Editing a minibinder against a DUF3368 domain

The binder covered a patch of helices, strands and loops where hydrophobic side chains lay among charged ones. That surface belonged to a DUF3368 domain-containing protein from Spirochaetota, and the binder was a 72-residue miniprotein. All structures and binding effects described here were computed with a model, and none was measured.

The target sequence: MIIIADSSPLIALAILDQLQLLTHYFDNVFIPYAVYEEVCSDDKPHYKKLKIFLTEKVVDVKNKYMVIALNERIDMGESQAITLALESNADFILLDDLKARKTAIRYGLKVIGSLGILLSAKKEGKIKSLSDVIQILMKNNIRLSDKIISDVLKEAGEID

The starting binder: SLDEAVDRAAARAREELRRRLGRNPVPSEIQAFLARQGFTPEQIARFARRRGMPSFVPLRGRPIFLLWYDAQ

This is the structural model for those sequences.
């Protein structure tokens, strides 16, 4: 099982110290070079942890024209991630941005968000409280809608 | 239509699961019921999208949750 990751979900998992969840669920995690640059620059929070995790996971994107076309609507990291997922026949793509998720779905990709990974971990007993995890994310300036929060907490059995 | 058939099956799922569980079922429980009724993953994903609910994909018998909707 191969997953291509975007920057925002990697940062969210790094904040939570839960990057290992990706290697728990997937045999292979890959990122395009633009994502590596966005999260592993030495001025970025958690870059040391992310550099260690992302060692030998960078794969170059070949279809430069698709990247350019996608970059008209979504950012470079997302554009390269979607292109790489298509080129490599990835099983999933890890995306949190709504516009990027809609784009990936239009291309037939299966999209997982960071909260989807965390919800799966909660259901397997690897996370004790999804509500605590969500509070940590919001405290670190990760924006989550009230609808997403309600939906995942209900699914986790933490609210009615 | 296929959407109507899925909606009717989902309504049956809610009723039957509520009775068995003693609570309202969560989206994953409804979608598992639909899968047992023979609806395809694509039909179930379309149902979840139309209803604005999370969906899931089994991965080696483990549920992987796809959060699906407009988060503005």
């Amino acid at each position: 099982m191969i997953i291509i990751a975007d920057s925002s979900p990697l940062i969210a998992l790094a904040i939570l110290d839960q990057l290992q969840l990706l290697t728990h669920y997937f045999d292979n995690v890959f990122i395009p070079y633009a994502v590596y640059e966005e999260v592993c620059s030495d001025d970025k929070p958690h870059y040391k942890k992310l550099k260690i995790f992302l060692t030998e996971k960078v794969v170059d994107v070949k279809n430069k024209y698709m990247v350019i076309a996608l970059n008209e609507r979504i950012d470079m990291g997302e554009s390269q991630a979607i292109t790489l997922a298509l080129e490599s026949n990835a099983d999933f793509i890890l995306l949190d941005d709504l516009k990027a998720r809609k784009t990936a779905i239009r291309y037939g990709l299966k999209v997982i968000g960071s909260l989807g990974i965390l919800l799966s971990a909660k259901k397997e007993g690897k996370i004790k409280s999804l509500s605590d995890v969500i509070q940590i994310l919001m405290k670190n300036n990760i924006r989550l809608s009230d609808k997403i929060i309600s939906d995942v907490l209900k699914e986790a059995g933490e609210i009615d | 239509s296929l959407d109507e058939a899925v909606d009717r099956a989902a309504a049956r799922a809610r009723e039957e699961l509520r009775r068995r569980l003693g609570r309202n079922p969560v989206p994953s429980e409804i979608q598992a019921f639909l899968a047992r009724q023979g609806f395809t993953p694509e039909q179930i994903a379309r149902f979840a999208r139309r209803r604005g609910m999370p969906s899931f994909v089994p991965l080696r018998g483990r549920p992987i949750f796809l959060l699906w909707y407009d988060a503005q």

Each design was made from the best one so far, called the working design, and compared with it.

The first edit was Arg60Glu, in a binder loop where the arginine formed a salt bridge with the target's Asp27. Its predicted effect on binding was about nil, and the working design stayed as it was. Glu60 made no steady contact, so the exposed bridge had probably contributed little.

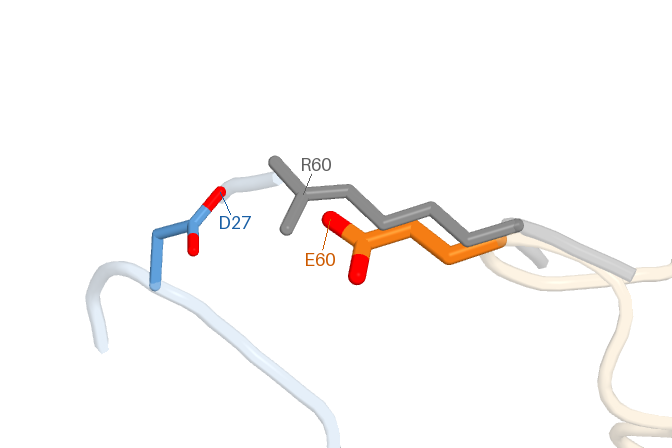
Arg60Glu near the target's Asp27, with the old side chain in gray, the new one in orange and target residues in blue. The close-ups each come from a single predicted structure, whose polar contacts are dashed; the discussion ignores those that don't recur across predictions.

Val26Asp changed a loop valine that packed against the target's Glu155. This binder was predicted to fall far short of the working design. The model could not place it with confidence, plausibly because the edit put one negative charge beside another.

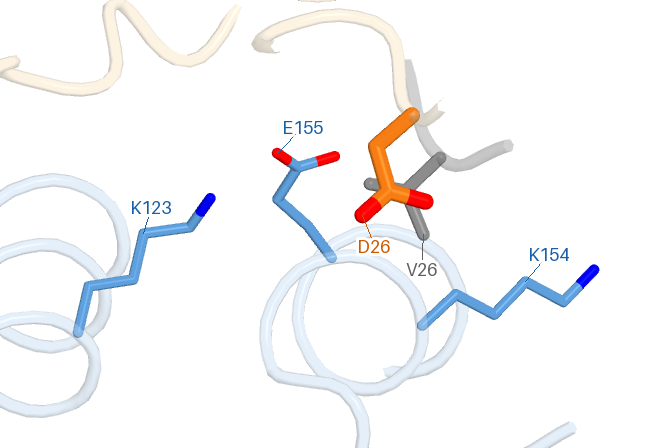
Val26Asp with the target's Lys123, Lys154 and Glu155.

Pro54Ala replaced a loop proline resting on the target's Asp151. Predicted binding suffered, and no reliable pose emerged. Proline restricts the backbone, so it may have held this loop in shape as well as supplying a contact.

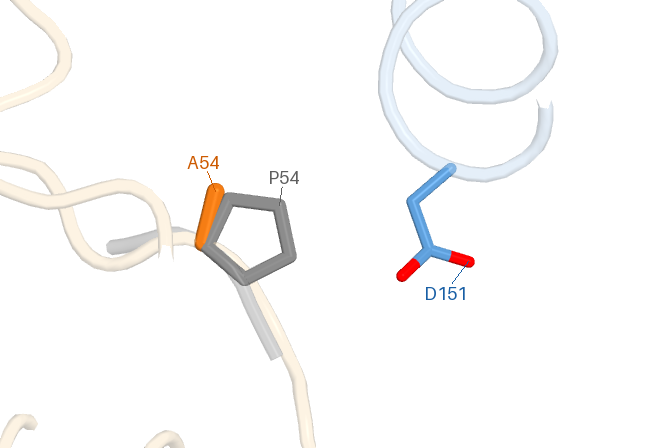
Pro54Ala beside the target's Asp151.

Next came Pro27Tyr+Phe65Met. The binder's Pro27, in its second helix, only grazed the target's Glu155. Phe65, in its second strand, packed against the target's Leu119, Ser120, Lys123 and Glu155, with a backbone hydrogen bond to Ser120. With this pair, the modelled hold on the target tightened, and it became the working design. Tyr27 packed on and hydrogen-bonded to the target's Asp151 and made a backbone hydrogen bond to Glu155, while Met65 only brushed the target's Ile112. The tyrosine's contacts offered a tempting explanation, but neither edit was tested alone.

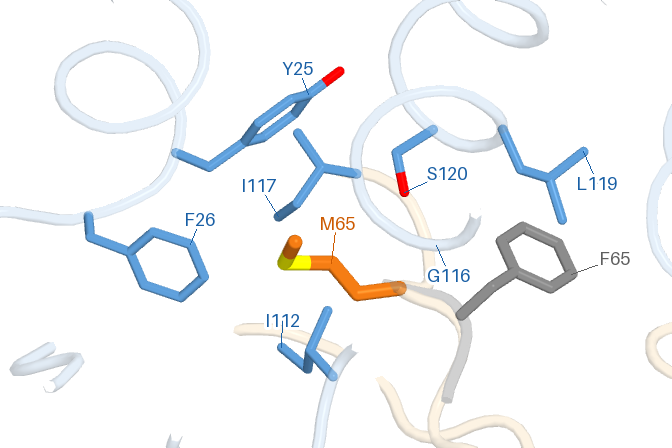
Phe65Met among the target's Tyr25, Phe26, Ile112, Leu119 and Ser120.

Leu59Phe+Leu67Phe enlarged two leucines. Leu59, in the binder's first strand, lay against the target's Met1 and Phe26, while Leu67, in a loop, made only glancing contact with the target's Val111 and Ile112. The predicted effect was unfavorable. Yet Phe59 added the target's Tyr25 and Phe92, and Phe67 packed on the target's Arg101, Ile112, Gly113 and Ile148, with a backbone-to-backbone hydrogen bond to Val111. These richer contacts did not explain the decline.

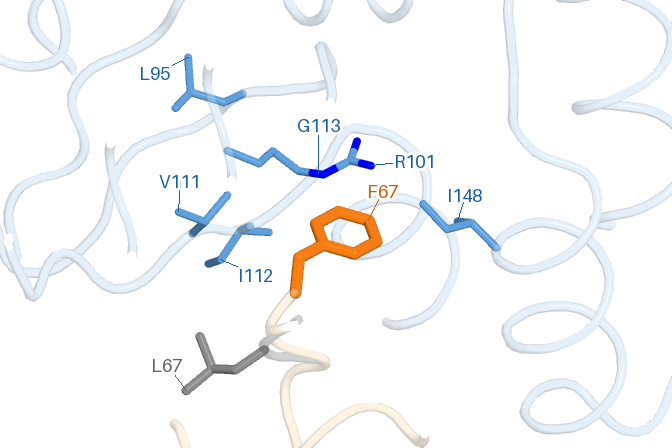
Leu67Phe near the target's Arg101, Val111, Ile112, Gly113 and Ile148, with the old binder laid onto the new pose.

Leu59Phe+Ile64Val paired the same replacement of Leu59, still on the target's Met1 and Phe26, with a trim of Ile64, a second-strand residue just reaching the target's Ser120. This binder underperformed the working design in the prediction. Phe59 gained the same aromatic neighbors and Val64 packed on the target's Ile112, but the binder's Pro54 left the target's Asp151. Appearing in both setbacks made Leu59Phe a suspect, though it was never isolated.

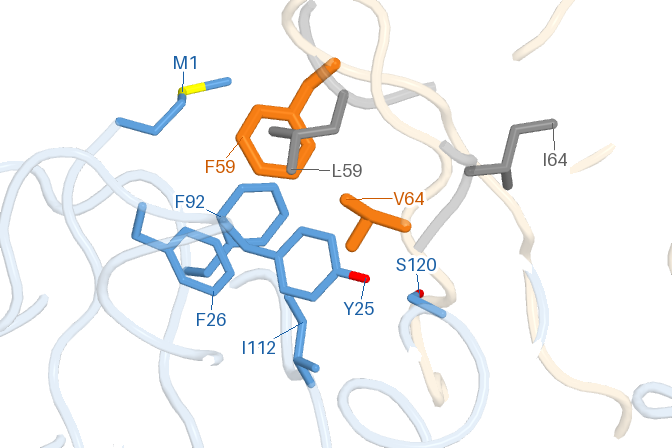
Leu59Phe+Ile64Val with the target's Met1, Tyr25, Phe26, Phe92, Ile112 and Ser120.

Phe56Lys+Met65Ile altered both binder strands, where Phe56 packed on the target's Glu155 and Met65 lightly touched the target's Ile112. Computed binding suffered badly, leaving no trustworthy pose. Losing the ring or putting a branched side chain at 65 could each have disturbed the fit.

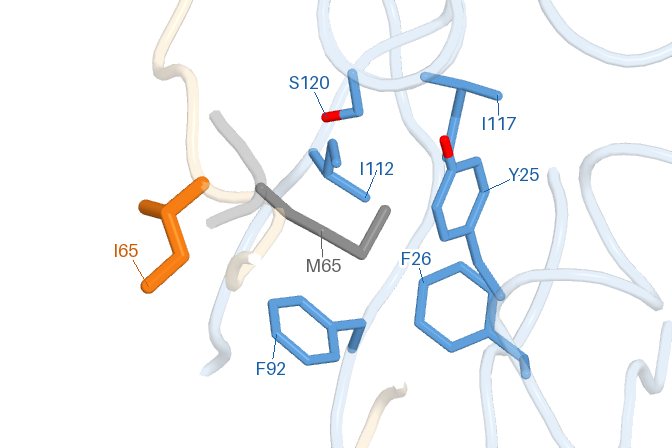
Met65Ile with the target's Tyr25, Phe26, Phe92, Ile112, Ile117 and Ser120.

Pro63Lys changed a second-strand residue that had no steady contact with the target. The predicted hold loosened. Lys63 only skimmed the target's Ser120, and although the binder's Leu66 gained packing on the target's Ile112, Pro54 again lost the target's Asp151. The proline's role may have been to shape the binder's backbone.

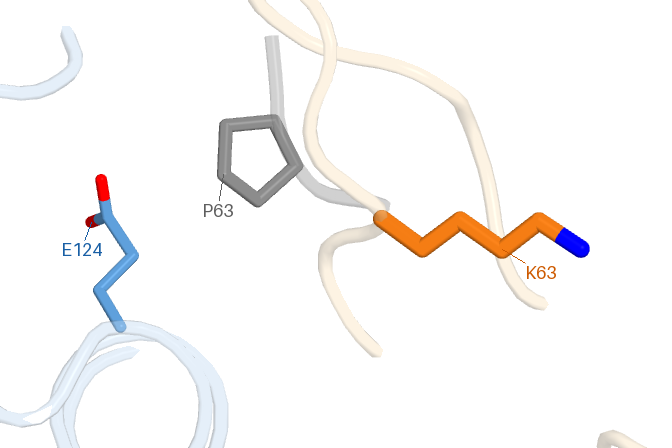
Pro63Lys near the target's Glu124.

Trp68Glu replaced a loop tryptophan that grazed the target's Arg101 and Ile105. The predicted effect was favorable, and the edit joined the working design. Glu68 itself only brushed Ile105, but the binder's Tyr27 now packed on the target's Glu155, and its Tyr69 on the target's Lys147. Removing a bulky, little-used ring perhaps let the loop settle, and an acid may have suited the positive charges nearby.

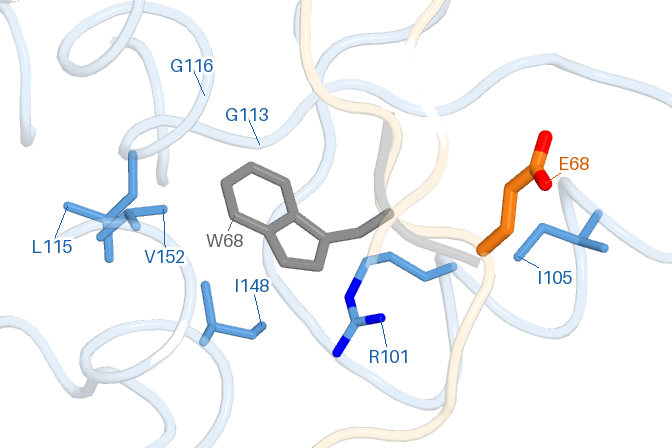
Trp68Glu with the target's Arg101, Ile105, Gly113, Leu115 and Ile148.

Leu67Phe then returned alone. By now the binder's Leu67 packed on the target's Arg101, Gly113 and Ile148 and shared a backbone hydrogen bond with Val111. This binder was predicted to outperform the working design and took its place. Phe67 kept those contacts and added packing on the target's Asp96 and a backbone hydrogen bond to Arg101, suggesting that the ring filled the site better. Its earlier showing may have reflected the accompanying Leu59Phe, or the tryptophan then still at 68.

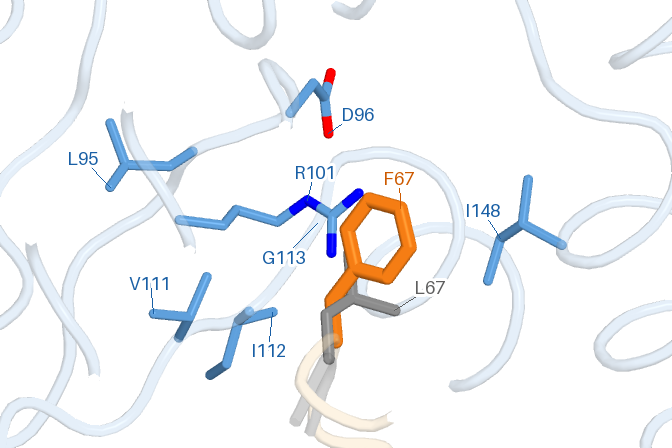
Leu67Phe with the target's Asp96, Arg101, Val111, Gly113 and Ile148.

Val26Glu revisited the binder's valine against the target's Glu155. Modelled binding suffered. Glu26 reached the target's Lys123 for a salt bridge but also sat close to Glu155. As with aspartate, repulsion between like charges was a likely cost.

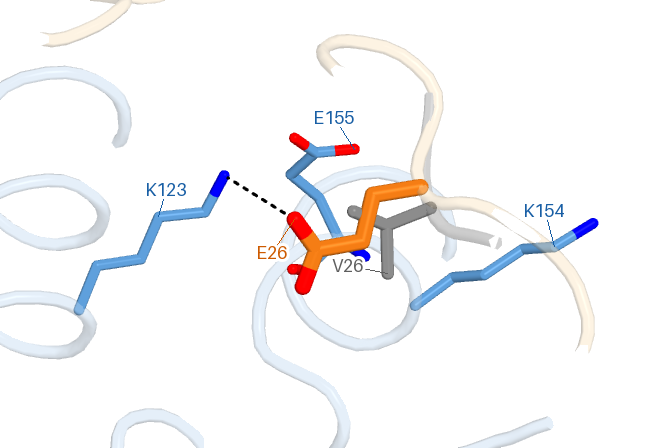
Val26Glu with the target's Lys123, Lys154 and Glu155.

Leu66Trp enlarged a loop residue in light contact with the target's Phe92, Lys110, Val111 and Ile112. The predicted hold loosened sharply. The pose shifted, and Trp66 only grazed the target's Ile112 and Ser120. The binder's Tyr27 lost its packing on the target's Lys154 and Glu155, and Pro54 came off the target's Asp151. Some contacts formed elsewhere, but the ring seemed too large for the original arrangement.

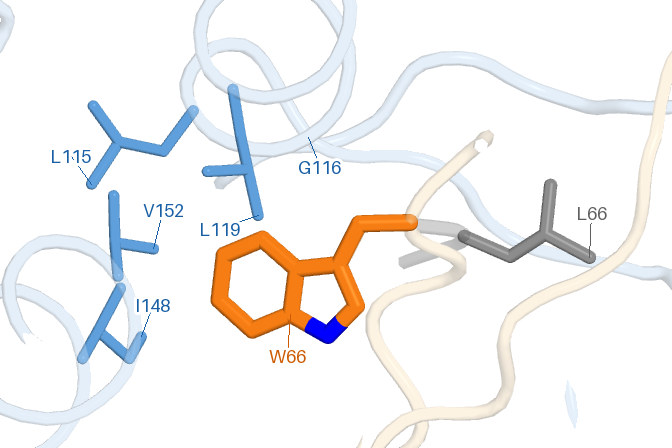
Leu66Trp near the target's Leu115, Gly116, Leu119, Ile148 and Val152, with the old binder laid onto the new pose.

Ile64Thr+Phe67Leu changed the binder's Ile64, now packed on the target's Ile112, and Phe67, seated among the target's Asp96, Arg101, Gly113 and Ile148. The computed effect was strongly unfavorable. Thr64 stayed on Ile112 and added a hydrogen bond to the target's Ser120, while Leu67 gave up the Asp96 contact and the backbone bond to Arg101. Undoing an earlier gain probably hurt, and a smaller, more polar residue at 64 may have added to the loss.

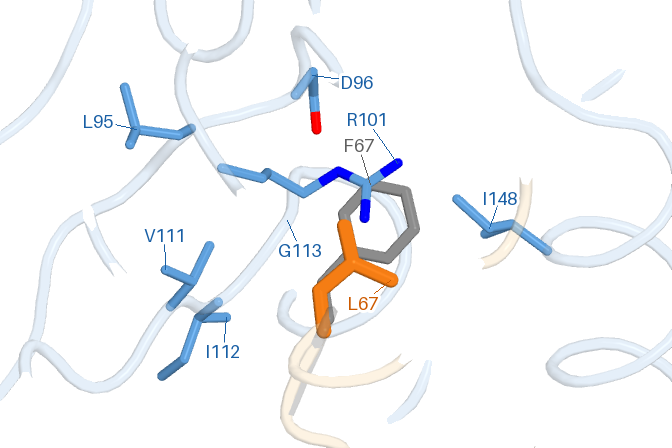
Phe67Leu with the target's Asp96, Arg101, Val111, Gly113 and Ile148.

Arg62Ser shortened a second-strand arginine that packed on the target's Glu124 and formed a salt bridge with it. This binder fell behind the working design in predicted binding. Ser62 scarcely reached the target's Ser120 and Glu124, so the arginine's length and charge apparently mattered.

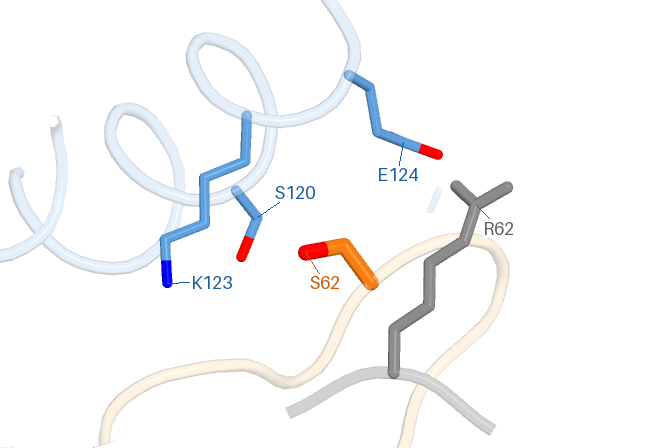
Arg62Ser with the target's Ser120, Lys123 and Glu124.

Phe56Arg+Ile64Asn replaced the binder's Phe56, against the target's Glu155, and Ile64, against the target's Ile112. Predicted binding dropped steeply, and the model found no convincing placement. Both edits traded hydrophobic side chains for polar ones, and their shares of the loss could not be separated.

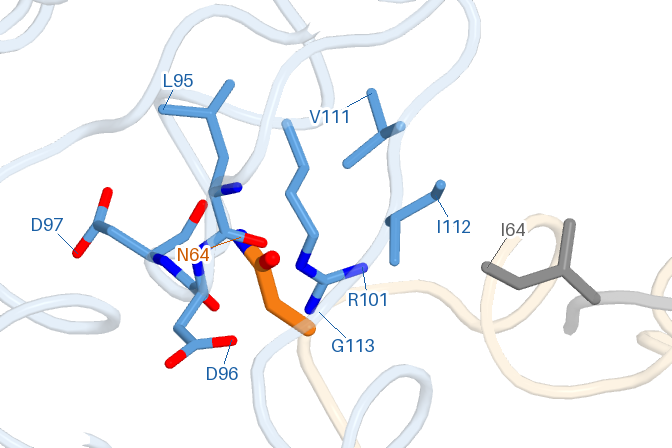
Ile64Asn near the target's Leu95, Asp96, Arg101, Val111 and Ile112, with the variant laid onto the earlier design's pose.

Ile64Gln changed only the isoleucine packed on the target's Ile112. The modelled hold loosened greatly, again without a dependable pose. A polar amide probably suited this greasy spot poorly, consistent with the designs carrying threonine or asparagine there.

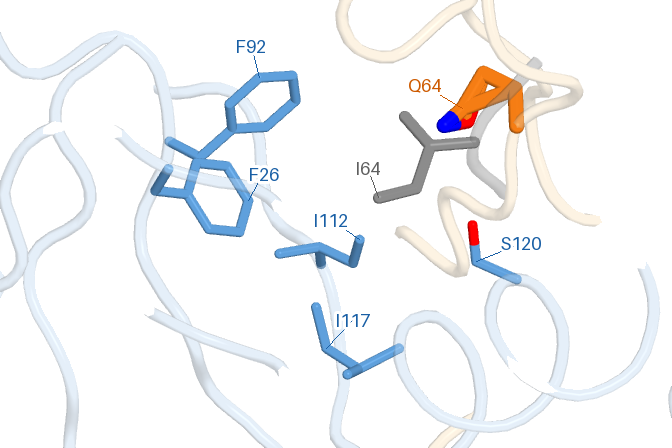
Ile64Gln with the target's Phe26, Phe92, Ile112, Ile117 and Ser120.

The best design overall carried Pro27Tyr+Phe65Met+Leu67Phe+Trp68Glu. It was predicted to bind far better than the start, with a confidently modelled interface in which the binder's Met65 packed on the target's Leu119 and Val152.

Its sequence: SLDEAVDRAAARAREELRRRLGRNPVYSEIQAFLARQGFTPEQIARFARRRGMPSFVPLRGRPIMLFEYDAQ

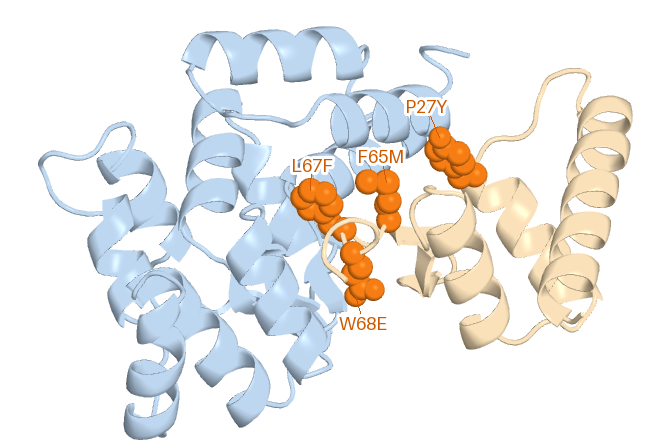
The final complex, with the target in pale blue, the binder in pale orange and side chains that differ from the start as orange spheres.

For this target, the predictions favored a hydrophobic center: isoleucine at binder position 64 against the target's Ile112, and phenylalanine at 67 between the target's Arg101 and Ile148. Around it they favored arginine at 62 facing the target's Glu124, valine at 26 beside the target's Glu155, prolines at 54 and 63, and glutamate over tryptophan at 68. Tyrosine at 27 and methionine at 65 were supported only as a pair, and the case for keeping the binder's Phe56 and Leu59 also rested on combined edits. The binder's charge at 60 seemed dispensable in the starting design. The predictions argued against acids at 26, polar side chains at 64 and tryptophan at 66.